# Nanobody designs against a halobacterial output domain-containing protein

The target is a halobacterial output domain-containing protein from Haloarculaceae: MPREPSDDDEQRGDPPGIVRAQIEPRSETADNEFLELVARLEGVDTTELPSLYREVNHTIENLFKTPPSSAAQMEVAFSYSGYRVTIDQRGNVKLVRVDDSGTA

The starting nanobody, numbered sequentially like the target: QVQLQESGGGLVQAGGSLKLSCTASGLTSNNHIMGWFRQIARKKREFVASIIIIRDKTNYLDSVKGRFIISRDDAKNTLYLQMNSLKPEDTAVYYCAARDITRPGNYFSEYDYWGQGTQVTVSS

Modelled complex:
């Protein structure tokens, strides 16, 4: 094997069902940016999505409003609209599609 | 650097079928929507079909629904357009395109990457 292939192995591309994106880490806009992101991934208007507030309350807003120390490396994780979602303090979003194809 | 290359165009009689391919290099994430557009002579380029990769969700121009099928082979990093029941009105240059659907401010009509196009000609 070449000497330095391991640094680039993780850049090969995400496994099926995973998307990585970036939102601005600002409490005033993060909920809307996240909703618009999911709407684009689903190919629908944001009004067709489940209520973010009812599903996760102010979780995203609070992550950015009074952020913990950057050393804490805080992440929030929740399920929304068929995705398992992780968002960190820098606004990095990971969405994992939860596939229901096993249920007819 | 993303590069798209179409193939599979040609001359076909009305009622016939053709399968277009688009090989993508440098497109390594699920972050994209991919699509087919066509340019009929003297008209604006028009949307034909798209697939949202993460969702595997397809959309079609109404006039091609039921005749055209968009699909993708992930192992080959290739997008396909199966065109059945072709009509002379389907004659056009067909383009493969891709857009990063996760970027804020991107709208559905603006694609970032385009192929060179492949001619499809349907004779009566």
């Amino acid at each position: 094997m070449p000497r330095e292939p391991s640094d680039d192995d993780e850049q090969r591309g995400d496994p099926p069902g995973i998307v990585r994106a970036q939102i601005e880490p600002r409490s005033e806009t993060a909920d809307n940016e996240f909703l618009e992101l999911v709407a684009r991934l689903e190919g629908v208007d944001t009004t067709e999505l489940p209520s973010l507030y009812r599903e996760v309350n102010h979780t995203i807003e609070n992550l950015f409003k009074t952020p913990p120390s950057s050393a804490a490396q805080m992440e929030v994780a929740f399920s929304y609209s068929g995705y398992r979602v992780t968002i960190d303090q820098r606004g990095n979003v990971k969405l994992v599609r939860v596939d229901d194809s096993g249920t007819a | 650097q993303v590069q798209l290359q179409e193939s599979g165009g040609g001359l076909v009689q009305a009622g016939g079928s053709l399968k277009l391919s688009c090989t993508a290099s440098g497109l390594t994430s699920n972050n994209h929507i991919m699509g087919w557009f066509r340019q009929i002579a003297r008209k604006k380029r028009e949307f034909v079909a798209s697939i949202i990769i993460i969702r595997d969700k397809t959309n079609y121009l109404d006039s091609v629904k039921g005749r055209f099928i968009i699909s993708r082979d992930d192992a080959k990093n290739t997008l396909y357009l199966q065109m059945n029941s072709l009509k002379p009105e389907d004659t056009a240059v067909y383009y493969c395109a891709a857009r990063d659907i996760t970027r804020p401010g991107n709208y559905f009509s603006e694609y970032d990457y385009w192929g060179q196009g492949t001619q499809v000609t349907v004779s009566s």

All structures and outcomes here come from computer prediction, not from measurement.

Design 1. The binder takes the swaps Asn30Thr, Ile54Ala and Ile101Gln, and computed binding goes down sharply. In the starting sequence, Asn30 in CDR1 hydrogen-bonds to the backbone of target Pro15 and Ile18. Ile54 in CDR2 nestles against target Gly17, Val19, Leu41 and Arg97, while Ile101 in CDR3 lies against target Arg40 and bonds to it through the backbone. The variant has no reliable placement on the target. Shrinking one greasy side chain and making another polar could both hurt, but the blame cannot be divided.

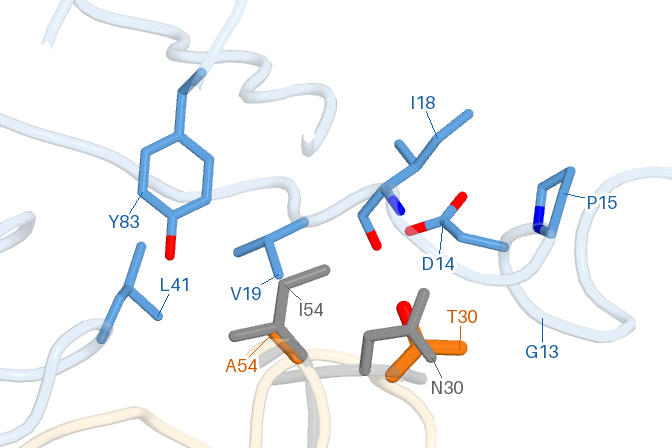
Ile54Ala and Asn30Thr laid onto the parent's pose near target Pro15, Ile18, Val19 and Leu41, with old side chains gray, new ones orange and target residues blue. These views use one predicted model apiece and draw its polar contacts as dashes; only those that persist from model to model count as bonds in the text.

Design 2. Combining Ile54Thr, Thr102Pro and Pro104Ala gives a far poorer predicted binder. In the parent sequence, meaning the best so far, CDR3's Thr102 rests on target Ala21 and Leu37 and makes a backbone hydrogen bond to target Arg40, which Pro104 only grazes. The variant finds no convincing pose. Proline lacks a backbone NH and may reshape the loop, and threonine is smaller and more polar than isoleucine, but no swap is isolated here.

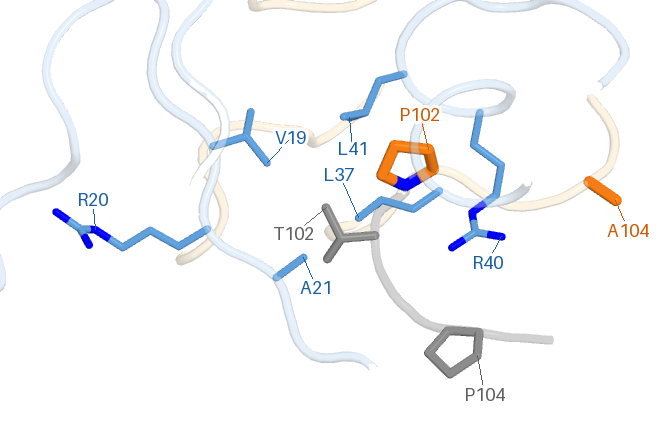
Thr102Pro and Pro104Ala laid onto the parent's pose near target Ala21, Leu37 and Arg40.

Design 3. Ile54Leu alone is predicted to diminish binding. Leucine keeps the isoleucine's target partners and also reaches target Tyr83, yet the binder's Asn30 loses its hydrogen bond to the target's Ile18 backbone. The two side chains are isomers, so shape probably matters: moving the branch may nudge the neighboring loop out of place.

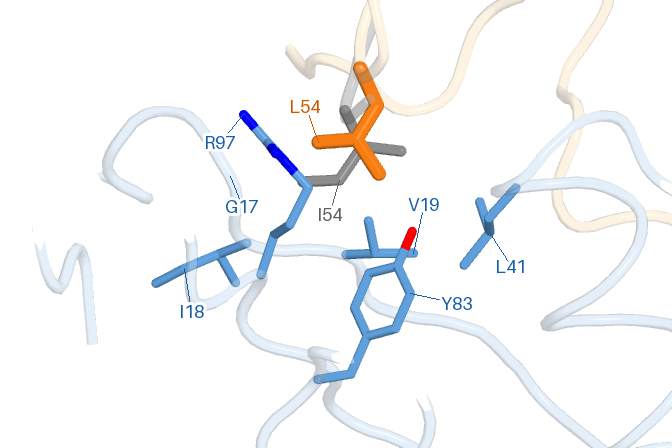
Ile54Leu among target Gly17, Val19, Leu41, Tyr83 and Arg97.

Design 4. With Thr28Gly in CDR1, computed binding stays about level. The threonine only brushes the target's Gln11 to Asp14 stretch, and glycine makes similarly faint contact with target Gln11 to Gly13. This side chain appears to contribute little, and the starting sequence remains the parent.

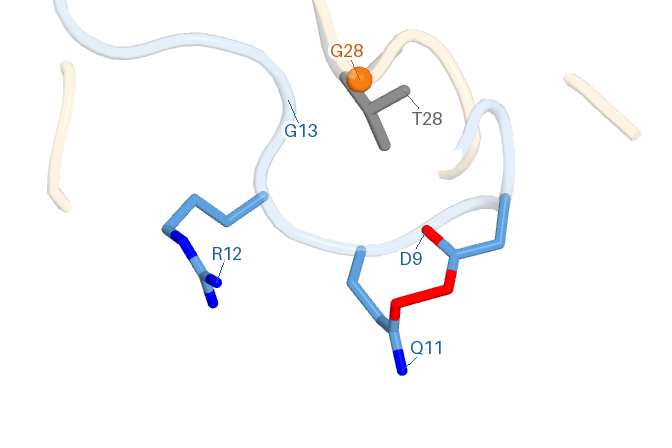
Thr28Gly beside target Gln11, Arg12 and Gly13.

Design 5. Asn30Val makes a poorer predicted binder. The asparagine's hydrogen bonds to the backbone of target Pro15 and Ile18 disappear, and valine merely skims target Pro16 and Ile18. Exposed backbone offers polar groups that a hydrocarbon side chain cannot pair with, which likely explains the loss.

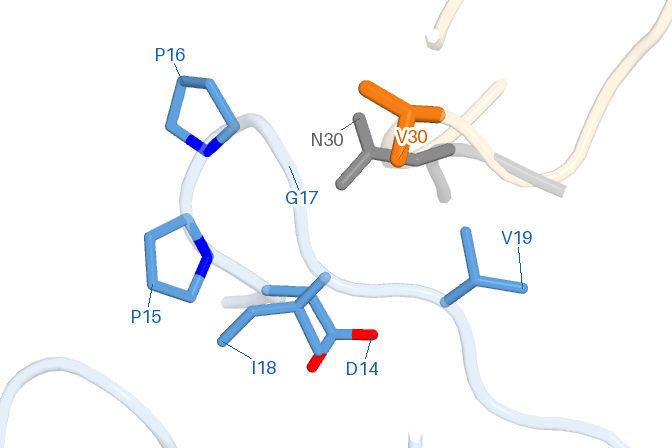
Asn30Val beside the target segment from Asp14 to Val19.

Design 6. Asn31Thr, Pro104Val and Phe108Tyr together are predicted to diminish binding greatly. In the parent, Asn31 in CDR1 hydrogen-bonds to the backbone of target Arg20. In CDR3, Pro104 is at the fringe of the interface and Phe108 has no lasting contact. The variant cannot be placed with confidence, and either a lost bond or an altered CDR3 shape could be responsible.

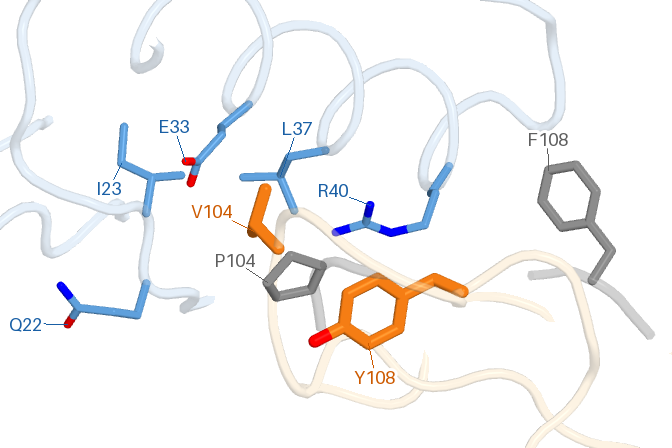
Pro104Val and Phe108Tyr with target Glu33, Leu37 and Arg40.

Design 7. The swap is Asn30Asp, and computed binding goes up. The asparagine's contacts with target Pro15 and Ile18 give way to a hydrogen bond between aspartate and the backbone of target Gly17. A carboxylate is a good acceptor for a backbone NH, so this may be a better-matched bond. Taken with the valine result, it suggests that the position suits a short polar side chain. This design becomes the parent.

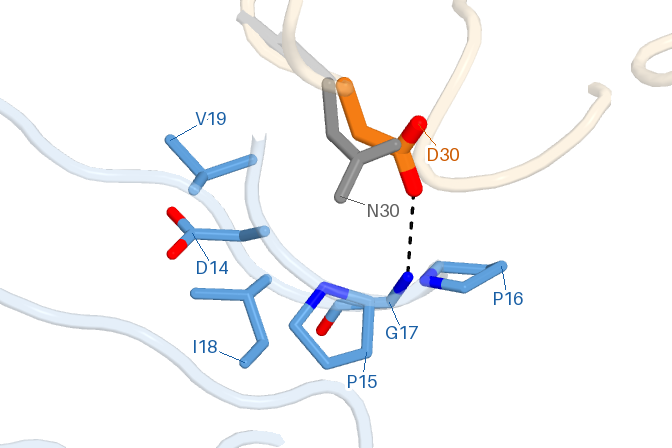
Asn30Asp near target Pro15, Pro16, Gly17 and Ile18.

Design 8. Ile52Thr, Ile54Pro and Arg103Ile arrive together, and the result is a much poorer predicted binder. The parent's Ile52 and Ile54, both in CDR2, lean on target Leu41, while Arg103 in CDR3 just reaches target Arg40. No dependable pose emerges. Removing hydrophobic cover from the target's Leu41 while forcing a proline into the loop is a plausible cause, though the swaps cannot be judged separately.

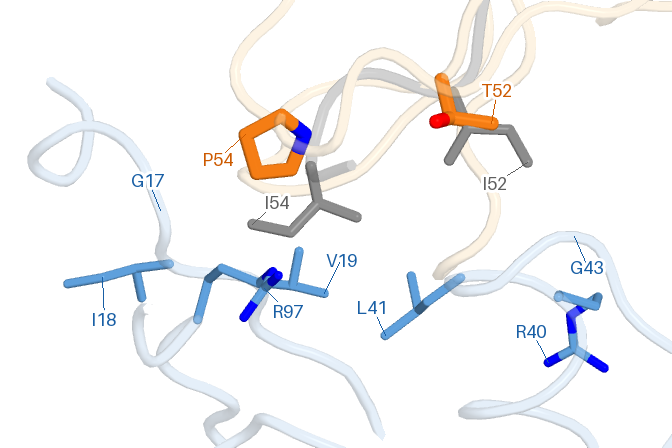
Ile54Pro and Ile52Thr laid onto the parent's pose near target Val19, Leu41 and Arg97.

Design 9. Under Arg55Val in CDR2, computed binding drops steeply. In this parent, the arginine forms a salt bridge with target Glu42, hydrogen-bonds to target Tyr83 and the Ser81 backbone, and lies along target Arg97 despite their like charges. With valine, the model no longer settles on a complex. A short, neutral side chain presumably lacks both the reach and the charge that this site calls for.

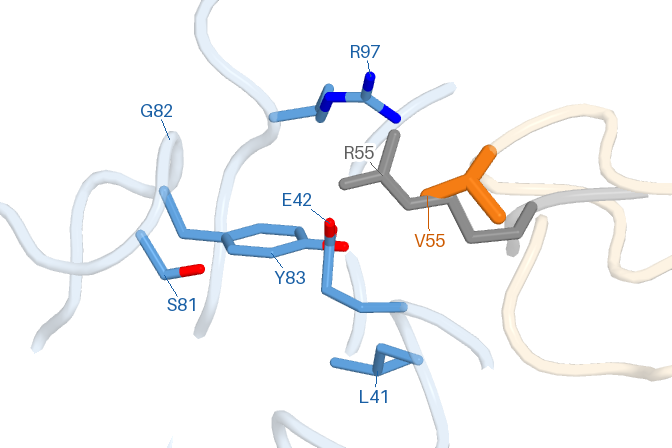
Arg55Val near target Glu42, Ser81, Tyr83 and Arg97.

Design 10. Ile101Leu is predicted to boost binding. Leucine retains the backbone hydrogen bond and packing with target Arg40 and now also meets target Leu41. There are apparent costs: binder Thr28, Asn31 and Ile52 lose contacts with target Gln11, Arg20 and Leu41 respectively, and binder Arg99 comes near the like-charged target Arg40. A better hydrophobic fit against the target helix may outweigh them. Leu101 joins Asp30 in the parent.

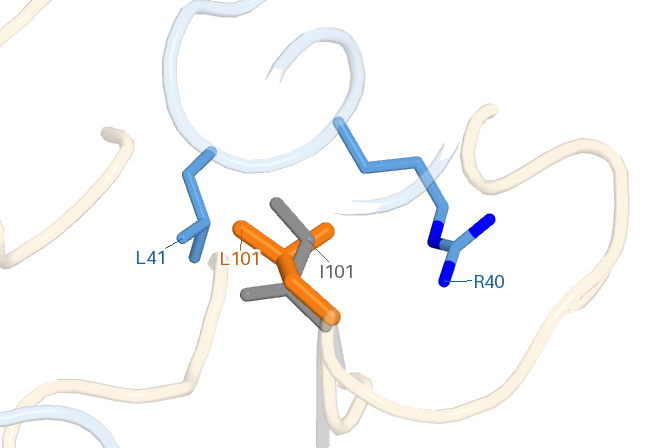
Ile101Leu against target Arg40 and Leu41.

Design 11. Arg55Glu yields a far poorer predicted binder. The parent's arginine pairs with target Glu42 and sits close to target Arg97, whereas the glutamate variant has no trustworthy pose. Reversing the charge might seem to suit the target's Arg97, but it would also put an acid beside its Glu42. Since neutral valine fares badly too, losing the arginine and its salt bridge is the simplest shared explanation.

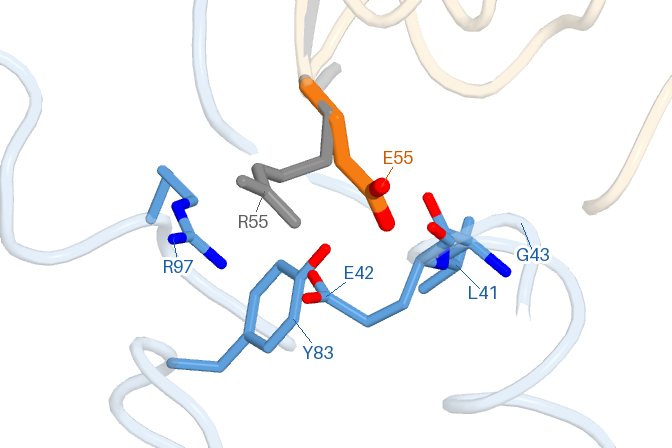
Arg55Glu laid onto the parent's pose near target Glu42, Tyr83 and Arg97.

Design 12. Computed binding goes down a long way with Ile54Gln. The isoleucine fills the space among target Gly17, Val19, Leu41 and Arg97, and with glutamine the docking becomes uncertain. Burying an amide on this largely nonpolar patch probably costs it water without supplying new partners. Even leucine falls short here, so both shape and hydrophobicity seem to count.

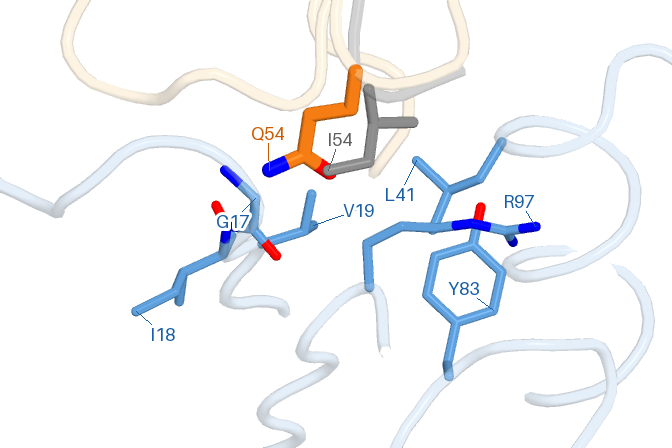
Ile54Gln laid onto the parent's pose among target Gly17, Val19, Leu41 and Arg97.

Design 13. The swaps are Thr28Gly, Asn31Ser and Tyr111Glu, and computed binding goes up. Where threonine only grazed target Gly13 and Asp14, Gly28 forms a backbone-to-backbone hydrogen bond with Asp14. Ser31 rests on target Val19, as the asparagine did. Position 111 in CDR3 has no stable target contact before or after, but binder Arg99 is no longer close to target Arg40. The new bond and the eased repulsion could both help. Thr28Gly alone was neutral in an earlier parent, however, and no single swap can be credited. All three enter the parent.

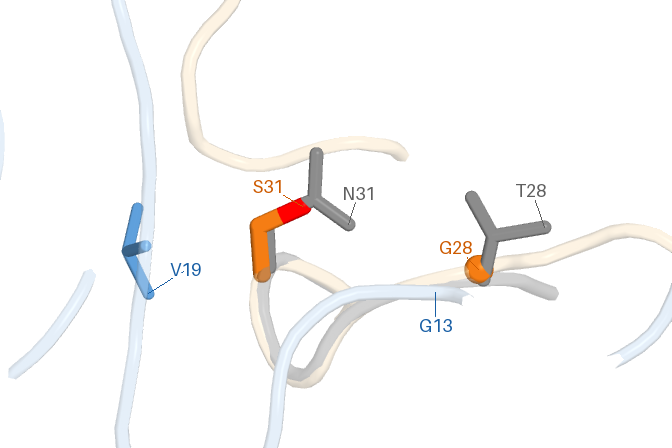
Thr28Gly and Asn31Ser with target Gly13 and Val19.

Design 14. Leu101Asn is predicted to diminish binding severely. The leucine covers target Arg40 and Leu41, and the asparagine variant lacks a credible pose. Asparagine is similar in size and could in principle keep the backbone hydrogen bond, so the loss points to the nonpolar character of the side chain.

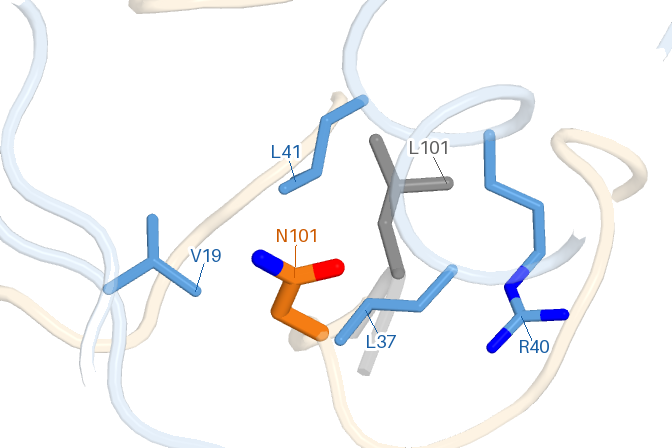
Leu101Asn laid onto the parent's pose near target Leu37, Arg40 and Leu41.

Design 15. Leu101Ser is a much poorer predicted binder than its parent. The position of the nanobody is again unresolved. Serine is small and polar, and would likely leave target Leu41 and the hydrocarbon stem of target Arg40 poorly covered. That fits the pattern of isoleucine and leucine being favored here over polar residues.

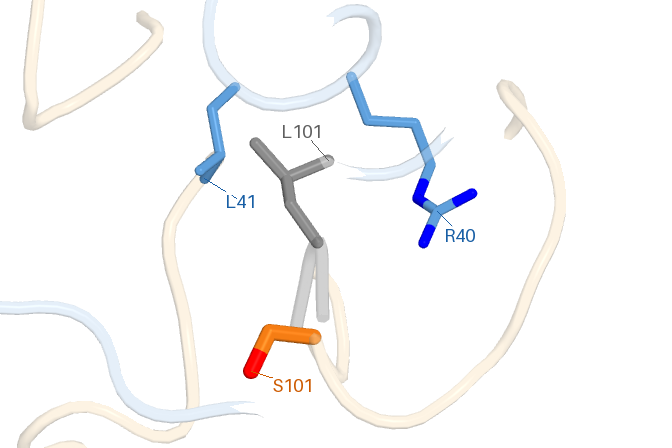
Leu101Ser laid onto the parent's pose beside target Arg40 and Leu41.

Design 16. Thr58Pro in CDR2 leaves computed binding essentially unchanged. Neither residue makes sustained contact with the target, and the backbone apparently tolerates proline at this spot. The swap is not carried forward.

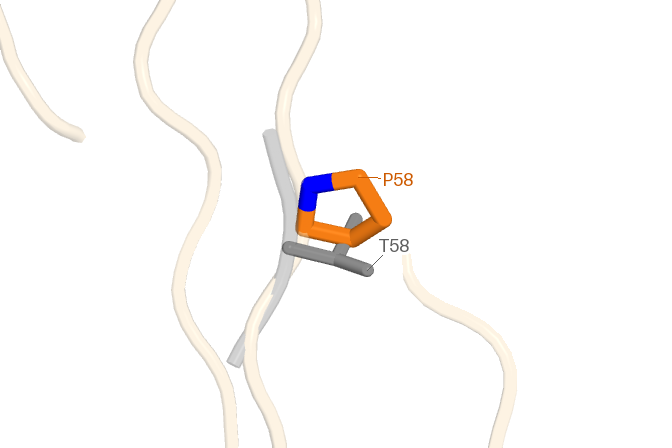
Thr58Pro, with no target residue near enough to be drawn.

The best overall is design 13, which carries Thr28Gly, Asn30Asp, Asn31Ser, Ile101Leu and Tyr111Glu. It is a far better predicted binder than the starting sequence, and its interface is modelled with confidence.

Its sequence is: QVQLQESGGGLVQAGGSLKLSCTASGLGSDSHIMGWFRQIARKKREFVASIIIIRDKTNYLDSVKGRFIISRDDAKNTLYLQMNSLKPEDTAVYYCAARDLTRPGNYFSEEDYWGQGTQVTVSS

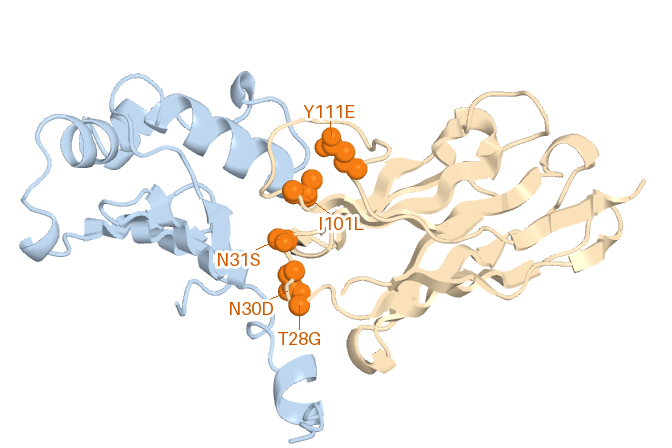
The whole final complex, with the target pale blue, the binder pale orange and the side chains that differ from the start as orange spheres.

Against this target, the predictions favor an interface carried by binder positions 54, 55 and 101. Position 54 does best with isoleucine, set among target Gly17, Val19, Leu41, Tyr83 and Arg97. Position 55 calls for a long, positive side chain, here arginine, to pair with target Glu42. Position 101 prefers a sizeable aliphatic residue, leucine over isoleucine, against target Arg40 and Leu41.

Around this core, the predictions favor hydrogen bonds involving backbone atoms. Position 30 suits a short polar residue, with aspartate bonding to target Gly17. Gly28 and Ser31, favored only as a set with Glu111, meet target Asp14 and Val19. Binder Lys57 bonds to the backbone of target Glu42 and Gly43, Thr102 rests on target Ala21 and Leu37, and the backbone of Arg103 bonds to target Arg40, although none of these three is tested alone.

The changes to avoid, on these predictions, are polar side chains at 54 or 101, a short hydrophobic or acidic residue at 55, and valine at 30. Even conservative swaps need checking, since isoleucine to leucine lowers computed binding at 54 and raises it at 101.